The target is a DUF1841 domain-containing protein from Verrucomicrobiota, and the sequence used here may represent a single domain of it. Its site combines a helical surface, bearing both charged and hydrophobic side chains, with a loop near the C-terminus.

The target sequence is: MMNLEQLSGALVQMGCPPGKSPEMAAQLDRRARQLAEQLQGRTYEEALLHLLTLMRQGWAAKERNGEPPPGMNTFP

The starting design, a 90-residue helical minibinder, is: MKFEEFMARADKKVEEIKTSPDGEKVADELFEELKEAGKMMEKKGDVFILLALAIEADNAADALSNKKLKKKFRKLAAKLEKIAERIASQ

Structure prediction before any mutation:
């Protein structure tokens, strides 16, 4: 099981602002746990890797377009 | 409203679904809030927030006993994650 500090550090390496990475790590941990409980044959580690892959791809696309990183938007 | 604030409100509504006699009315409100937030974040391409919205949709489903409402929230969670996958692959 990956600890949240390691996950937070991985997010910073992917482009997450360091001020937001602990919160993002906590949310990815929560979702990975949900998916592992719901999806047949998927472990926490497999779910987390899937989510991290989506985040990496999403951030890479935003960087290429000069757009703000994911997770920085606000709600009305 | 900041992401943290939105998530705290959503978590509070999930708790109300469990504990309030008006839990199904709260669920209807939360469903519309998550659906509208999902539309906004789809347009902005915000993969992270889309995944966070999926968390709250599944939390709401877990909190409900009504099978139709549970299924409605499960479908929303799956849709939000699918949108995130589509955006990430662009």
């Amino acid at each position: 099981m990956m600890n949240l500090e390691q996950l937070s550090g991985a997010l910073v390496q992917m482009g997450c602002p360091p001020g937001k990475s602990p919160e993002m790590a906590a949310q990815l941990d929560r979702r990975a746990r949900q998916l592992a409980e719901q999806l047949q044959g998927r472990t926490y580690e497999e779910a987390l890797l899937h989510l991290l892959t989506l985040m990496r791809q999403g951030w890479a696309a935003k960087e290429r377009n000069g757009e703000p990183p994911p997770g920085m938007n606000t709600f009305p | 409203m900041k992401f943290e604030e939105f998530m705290a409100r959503a978590d509070k509504k999930v708790e109300e679904i469990k504990t309030s006699p008006d839990g199904e009315k709260v669920a209807d409100e939360l469903f519309e809030e998550l659906k509208e937030a999902g539309k906004m974040m789809e347009k902005k391409g915000d993969v992270f927030i889309l995944l966070a919205l999926a968390i709250e949709a599944d939390n709401a489903a877990d909190a409900l006993s009504n099978k139709k409402l549970k299924k409605k929230f499960r479908k929303l969670a799956a849709k939000l994650e699918k949108i995130a996958e589509r955006i990430a692959s662009q």

All structures here are generated by a model, and the effects on binding are predicted from them, not measured.

The binder's third helix lies against the target's helices, near target Arg30, Arg31, Gln34 and Leu54, while its fourth helix reaches target His50. Its N-terminus and first two helices gather around Phe75 in the target's loop. Each design makes one edit to the current lead, which at the outset is the starting sequence.

According to the prediction, p.Asn59Asp makes the binder better at holding the target. Asn59, in the binder's third helix, hydrogen-bonds to target Gln34. Aspartate has nearly the same shape and keeps that bond, while its charge adds a salt bridge to target Arg30. That probably outweighs the loss of some packing against the target's loop. This design becomes the current lead.

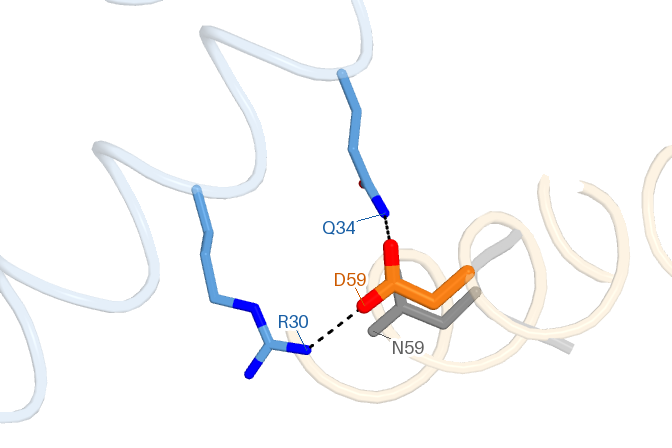
The p.Asn59Asp edit beside target Arg30 and Gln34, with the old side chain in gray, the new one in orange and target residues in blue. In every panel, a dashed line is a polar contact in that particular model; the text counts only contacts that most of the models share.

In the model, p.Asp46Leu weakens binding severely. Binder Asp46 sits in the loop before the third helix and, in the current lead, only grazes target Pro70 and Gly71. With leucine, the binder cannot be placed reliably. Aspartate often stabilizes the start of a helix, so the cost may lie in the binder's local structure.

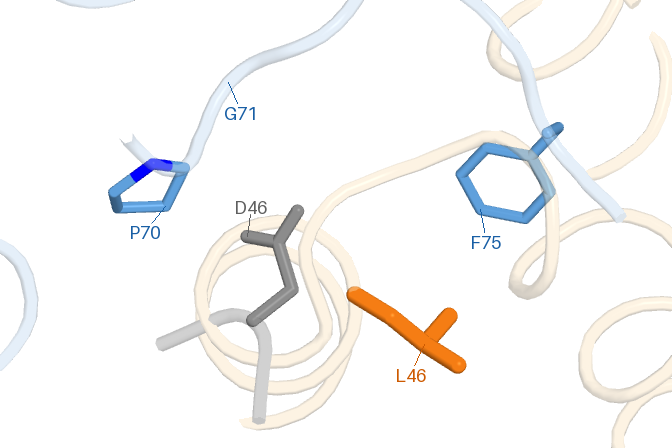
The p.Asp46Leu variant laid onto the earlier design's pose, with target Pro70, Gly71 and Phe75.

Against the target, the p.Asp58Ile variant is predicted to perform far worse than the current lead. Asp58, on the binder's third helix, forms a salt bridge with target Arg31 and a hydrogen bond with target Gln38. Isoleucine can supply neither, which plausibly explains why no trustworthy arrangement of the complex emerges.

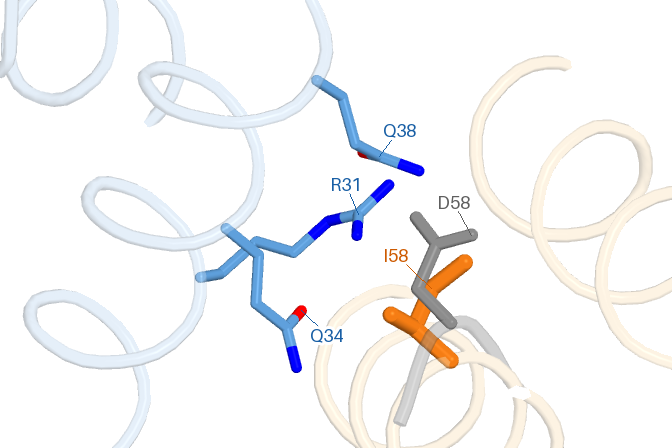
The p.Asp58Ile edit with target Arg31, Gln34 and Gln38.

The p.Asp46Ser variant is expected to bind less tightly than the current lead. Aspartate's light contact with target Pro70 and Gly71 gives way to no consistent contact at all. Serine is less damaging than leucine, perhaps because a small polar residue suits this binder loop, but it does not replace the carboxylate.

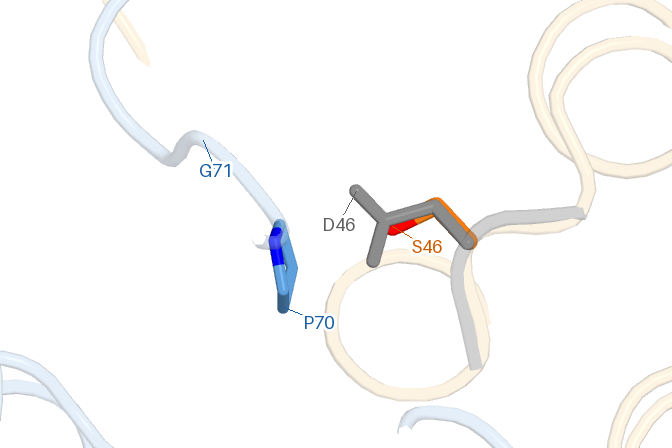
The p.Asp46Ser edit near target Pro70 and Gly71.

The p.Lys12Arg change is neutral for predicted binding. Neither side chain at this position in the binder's first helix engages the target steadily, and the positive charge is conserved, so little is at stake. The current lead keeps its lysine.

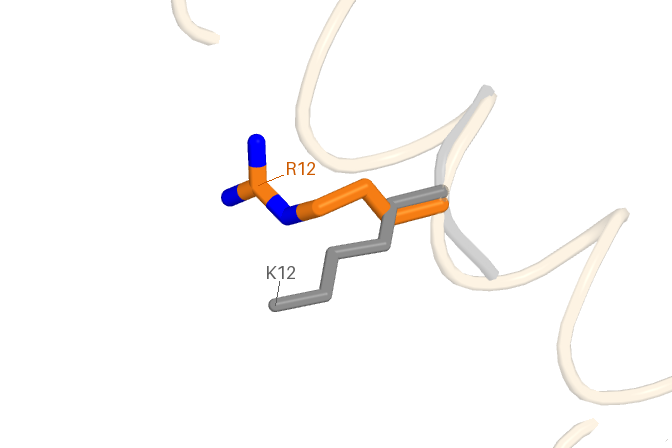
The p.Lys12Arg edit, with no target residue close enough to be drawn.

Carrying p.Ala54Leu, the binder is predicted to attach far less firmly. Ala54, on its third helix, just brushes target Arg31 and Gln34, and the leucine variant yields no dependable pose. The likely reading is that a methyl group fits here and a larger side chain crowds the interface.

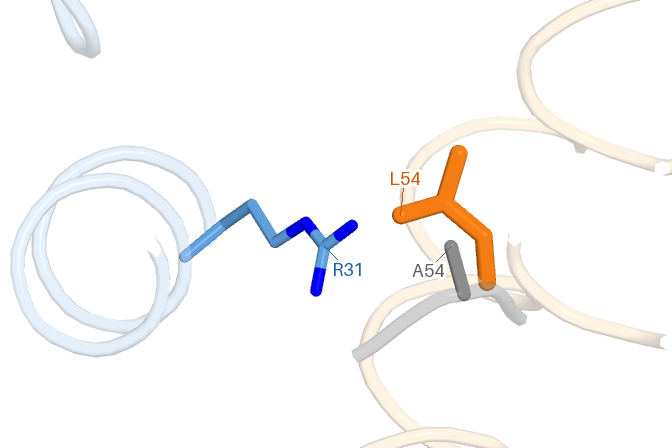
The p.Ala54Leu edit beside target Arg31.

By the prediction, p.Asp11Glu makes the binder worse at holding the target. Aspartate and glutamate both reach from the binder's first helix to form a salt bridge with target Arg30. Elsewhere, binder Glu4 comes close to the like charge of target Glu23, but contacts with target Gly71 are gained, so the contacts give no clear explanation.

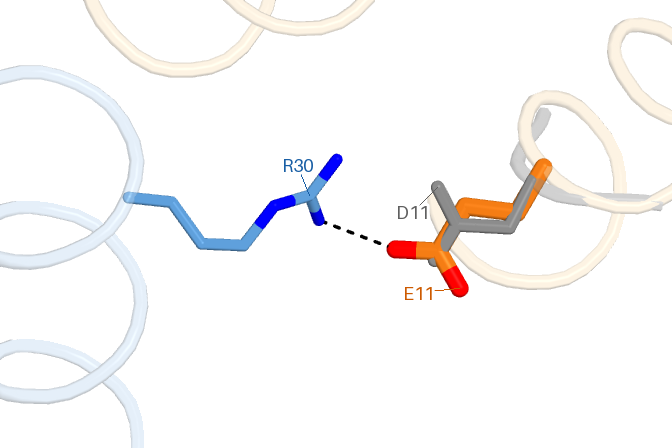
The p.Asp11Glu edit with target Arg30.

The p.Glu85Leu edit greatly weakens computed binding. Glu85, in the binder's fourth helix, rests against target His50 and Leu54 and hydrogen-bonds to the histidine. Leucine could offer hydrophobic packing but not that bond, and the model no longer docks the binder with confidence. The polar tip appears to matter.

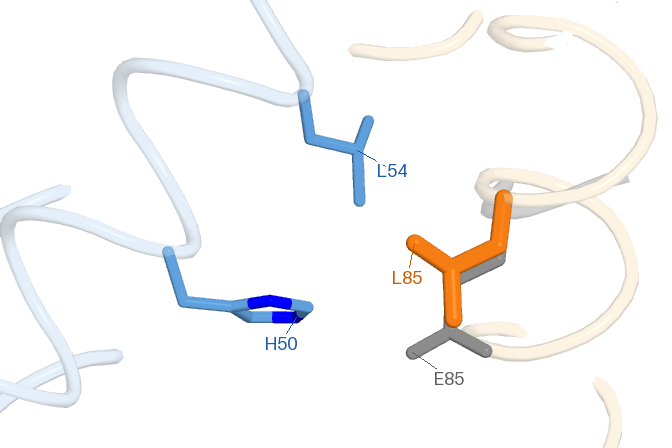
The p.Glu85Leu edit with target His50 and Leu54.

The p.Val47Ala variant performs far worse than the current lead in the prediction. Val47, at the start of the binder's third helix, nestles against target Leu54, whereas alanine scarcely reaches target Leu54 or Pro70. Contacts gained with the target's loop apparently cannot make up for the lost hydrophobic fit.

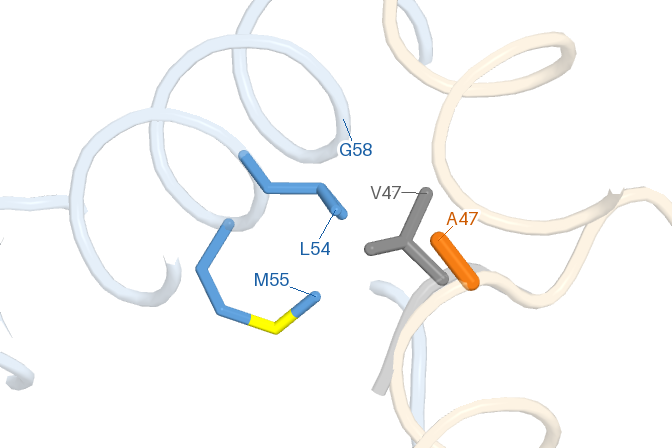
The p.Val47Ala edit among target Leu54, Met55 and Gly58.

The p.Met7Lys variant should, by the model, bind more tightly than the current lead. Both side chains lie against target Gln27 from the binder's first helix. The differences are elsewhere: binder Met41 and Lys44 now meet target Asn73, and binder Asp46 hydrogen-bonds to the backbone of target Gly71. The losses include the salt bridge from binder Asp11 to target Arg30. Better seating of the target's loop may contribute, though the same gains do not rescue p.Val47Ala. This design becomes the current lead, carrying Lys7 alongside Asp59.

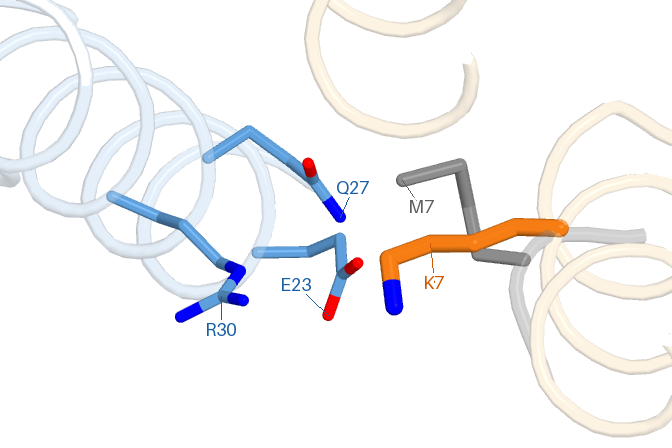
The p.Met7Lys edit with target Glu23, Gln27 and Arg30.

The p.Ile49Asn change badly hurts predicted binding. Ile49, in the binder's third helix, leans on target Gly71 and Asn73, while asparagine holds no lasting contact. Binder Met41 and Lys44 also let go of target Asn73, and binder Lys7 leaves target Gln27. An amide without a hydrogen-bonding partner may be unsettling this region.

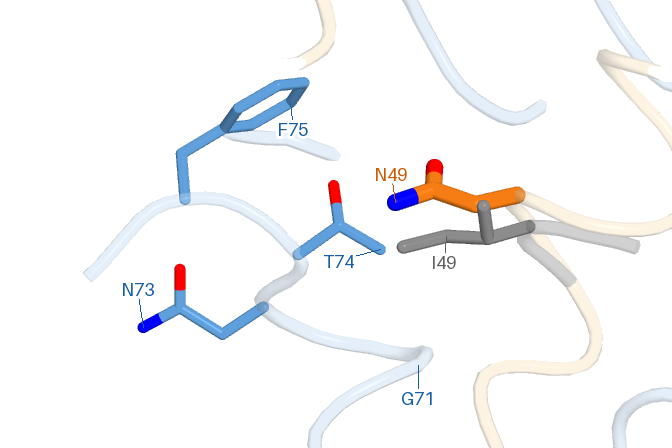
The p.Ile49Asn edit beside target Gly71, Asn73, Thr74 and Phe75.

With p.Met1Ser, the binder is expected to attach about as firmly as the current lead. Binder Met1 lies against target Phe75 and shares a backbone hydrogen bond with it, whereas serine merely skims target Asn73. The salt bridge from binder Glu4 to target Lys20 also goes, but new contacts with target Thr74 and Pro76 may compensate. The edit is not carried forward.

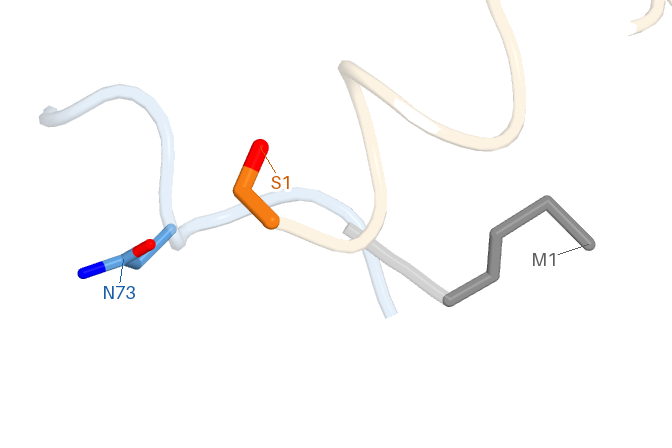
The p.Met1Ser edit near target Asn73, with the old binder laid onto the new pose.

According to the prediction, p.Met1Val leaves the binder worse at holding the target. Valine is shorter and branched, yet it preserves both the backbone hydrogen bond and the packing with target Phe75. The contacts do not account for the decline.

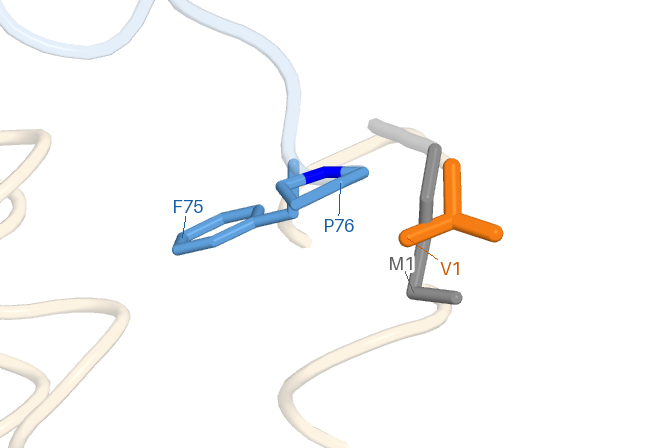
The p.Met1Val edit with target Phe75 and Pro76.

The p.Asp58Glu edit weakens modelled binding. Glutamate keeps the hydrogen bond to target Gln38 and lies along target Gln34 and Gln38, but the salt bridge to target Arg31 disappears. The extra methylene presumably carries the charge out of position. Together with the isoleucine result, this suggests that both charge and reach count here.

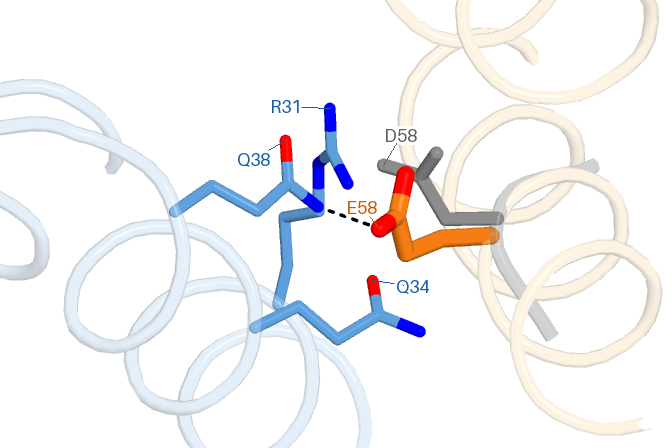
The p.Asp58Glu edit with target Arg31, Gln34 and Gln38.

Against the target, the p.Ile49Gly variant is predicted to perform on par with the current lead. Glycine gives up the packing against target Gly71 and Asn73 and only just reaches target Phe75. Among other shifts, binder Phe3 picks up target Gln27 and Met72, and binder Ala37 moves from target Phe75 to Pro76. The loop seems able to resettle around a gap, so asparagine's penalty is more likely due to its polar group than to lost bulk. The current lead keeps Ile49.

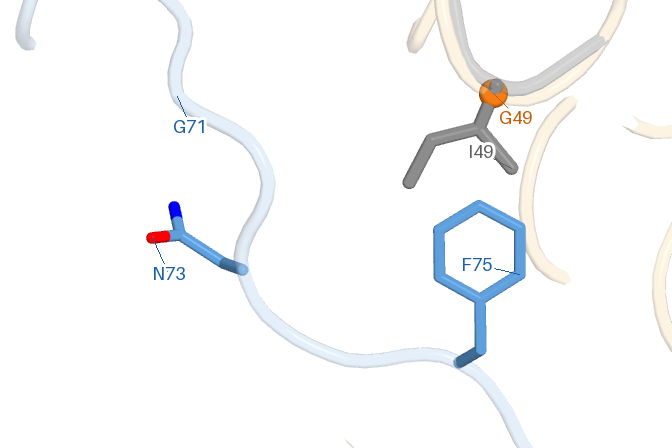
The p.Ile49Gly edit beside target Gly71, Asn73 and Phe75.

The p.Lys2Ser variant is expected to bind about as well as the current lead. At the binder's N-terminus, lysine and serine alike make only glancing contact with target Thr74 and Phe75, so neither length nor charge seems important. Lys2 stays in the binder.

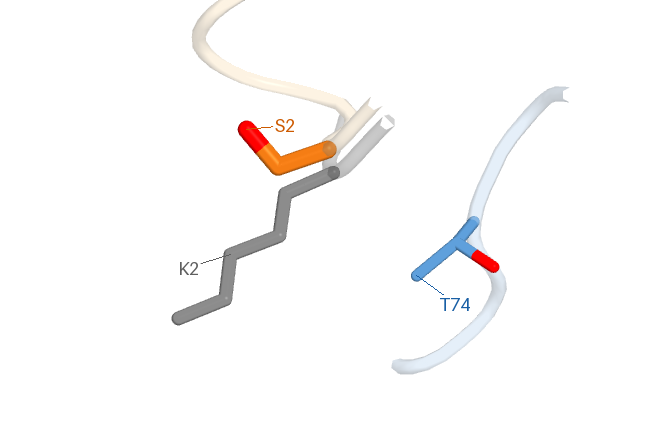
The p.Lys2Ser edit near target Thr74.

The p.Ala54Asp change sharply hurts computed binding. Where alanine hardly meets target Arg31, aspartate presses against it and forms a salt bridge, which looks attractive in isolation. However, binder Lys7 ends up near the like charge of target Arg30, and binder Met41 loses target Pha75. Since leucine also fares very poorly here, limited room is the simplest inference.

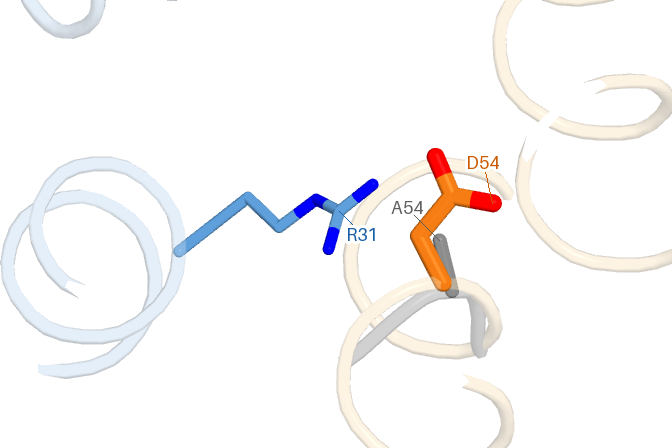
The p.Ala54Asp edit beside target Arg31.

Carrying p.Glu81Gln, the binder is predicted to attach more firmly. Glu81, in its fourth helix, forms a salt bridge with target Arg31, and glutamine replaces this with a neutral hydrogen bond. Binder Asp58 already pairs with that arginine, so a second carboxylate may cost more to strip of water than it returns. This design becomes the current lead.

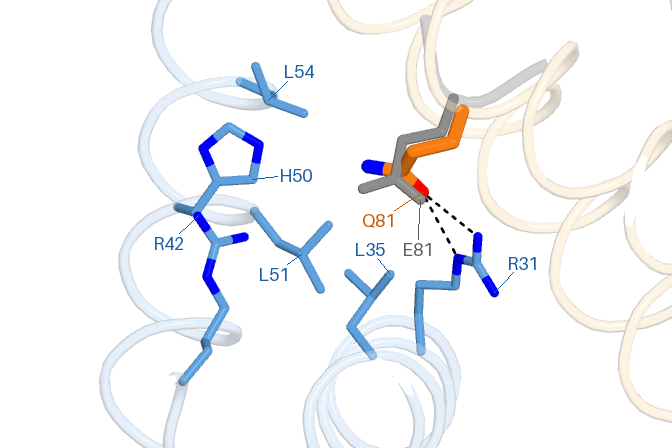
The p.Glu81Gln edit with target Arg31 and nearby target residues, including Leu35, His50 and Leu54.

In the prediction, p.Met41Trp makes the binder worse at holding the target. Met41, in the binder's second helix, touches target Asn73 and Phe75, and tryptophan retains only the latter. Binder Phe6 and Ala37 lose their packing against that phenylalanine, and binder Met1 loses its backbone hydrogen bond to it. The large, rigid indole probably displaces the target's ring from its pocket. The edit is not kept.

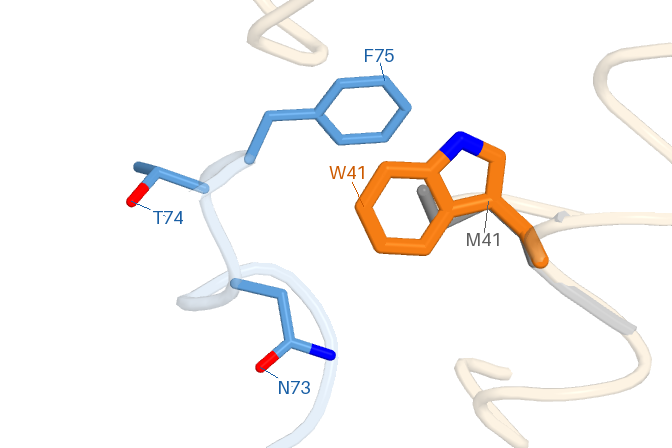
The p.Met41Trp edit with target Asn73, Thr74 and Phe75.

The best design overall combines p.Asn59Asp, p.Met7Lys and p.Glu81Gln. It is predicted to bind far better than the start, and its interface is modelled with confidence.

Its sequence is: MKFEEFKARADKKVEEIKTSPDGEKVADELFEELKEAGKMMEKKGDVFILLALAIEADDAADALSNKKLKKKFRKLAAKLQKIAERIASQ

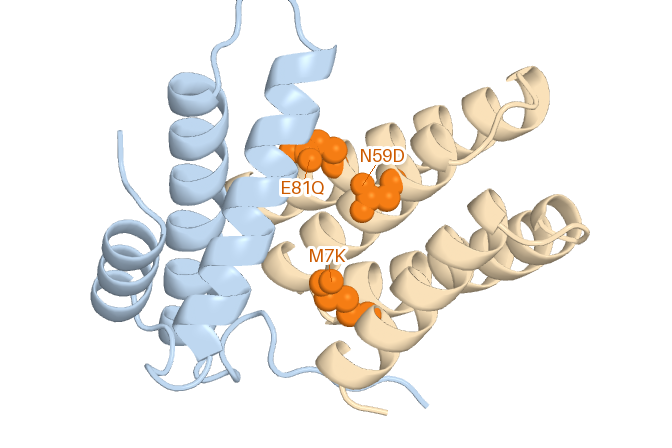
The whole final complex, with the target in pale blue, the binder in pale orange and the side chains that differ from the start as orange spheres.

Against the target's helices, the predictions favor precisely placed polar groups. Binder Asp58 pairs with target Arg31 and Gln38, binder Asp59 with target Arg30 and Gln34, and binder Glu85 with target His50, while neutral glutamine is preferred to glutamate at binder position 81. They also favor valine's hydrophobic bulk at binder position 47, against target Leu54, and a small alanine at binder position 54. Binder Phe48 and Ile55 make broad contacts but are never varied, so their preferences remain open.

Toward the target's loop, the predictions favor aspartate at binder position 46 and a flexible methionine at 41, leaving room for target Phe75. Lysine is preferred to methionine at binder position 7, beside target Gln27. The binder changes they disfavor are swapping the acids at 46, 58 or 85 for hydrophobic residues, lengthening the aspartates at 11 or 58, enlarging Ala54 or Met41, and placing asparagine at 49 or valine at 1. In these models, an added salt bridge seems to help only when the side chain that makes it also fits.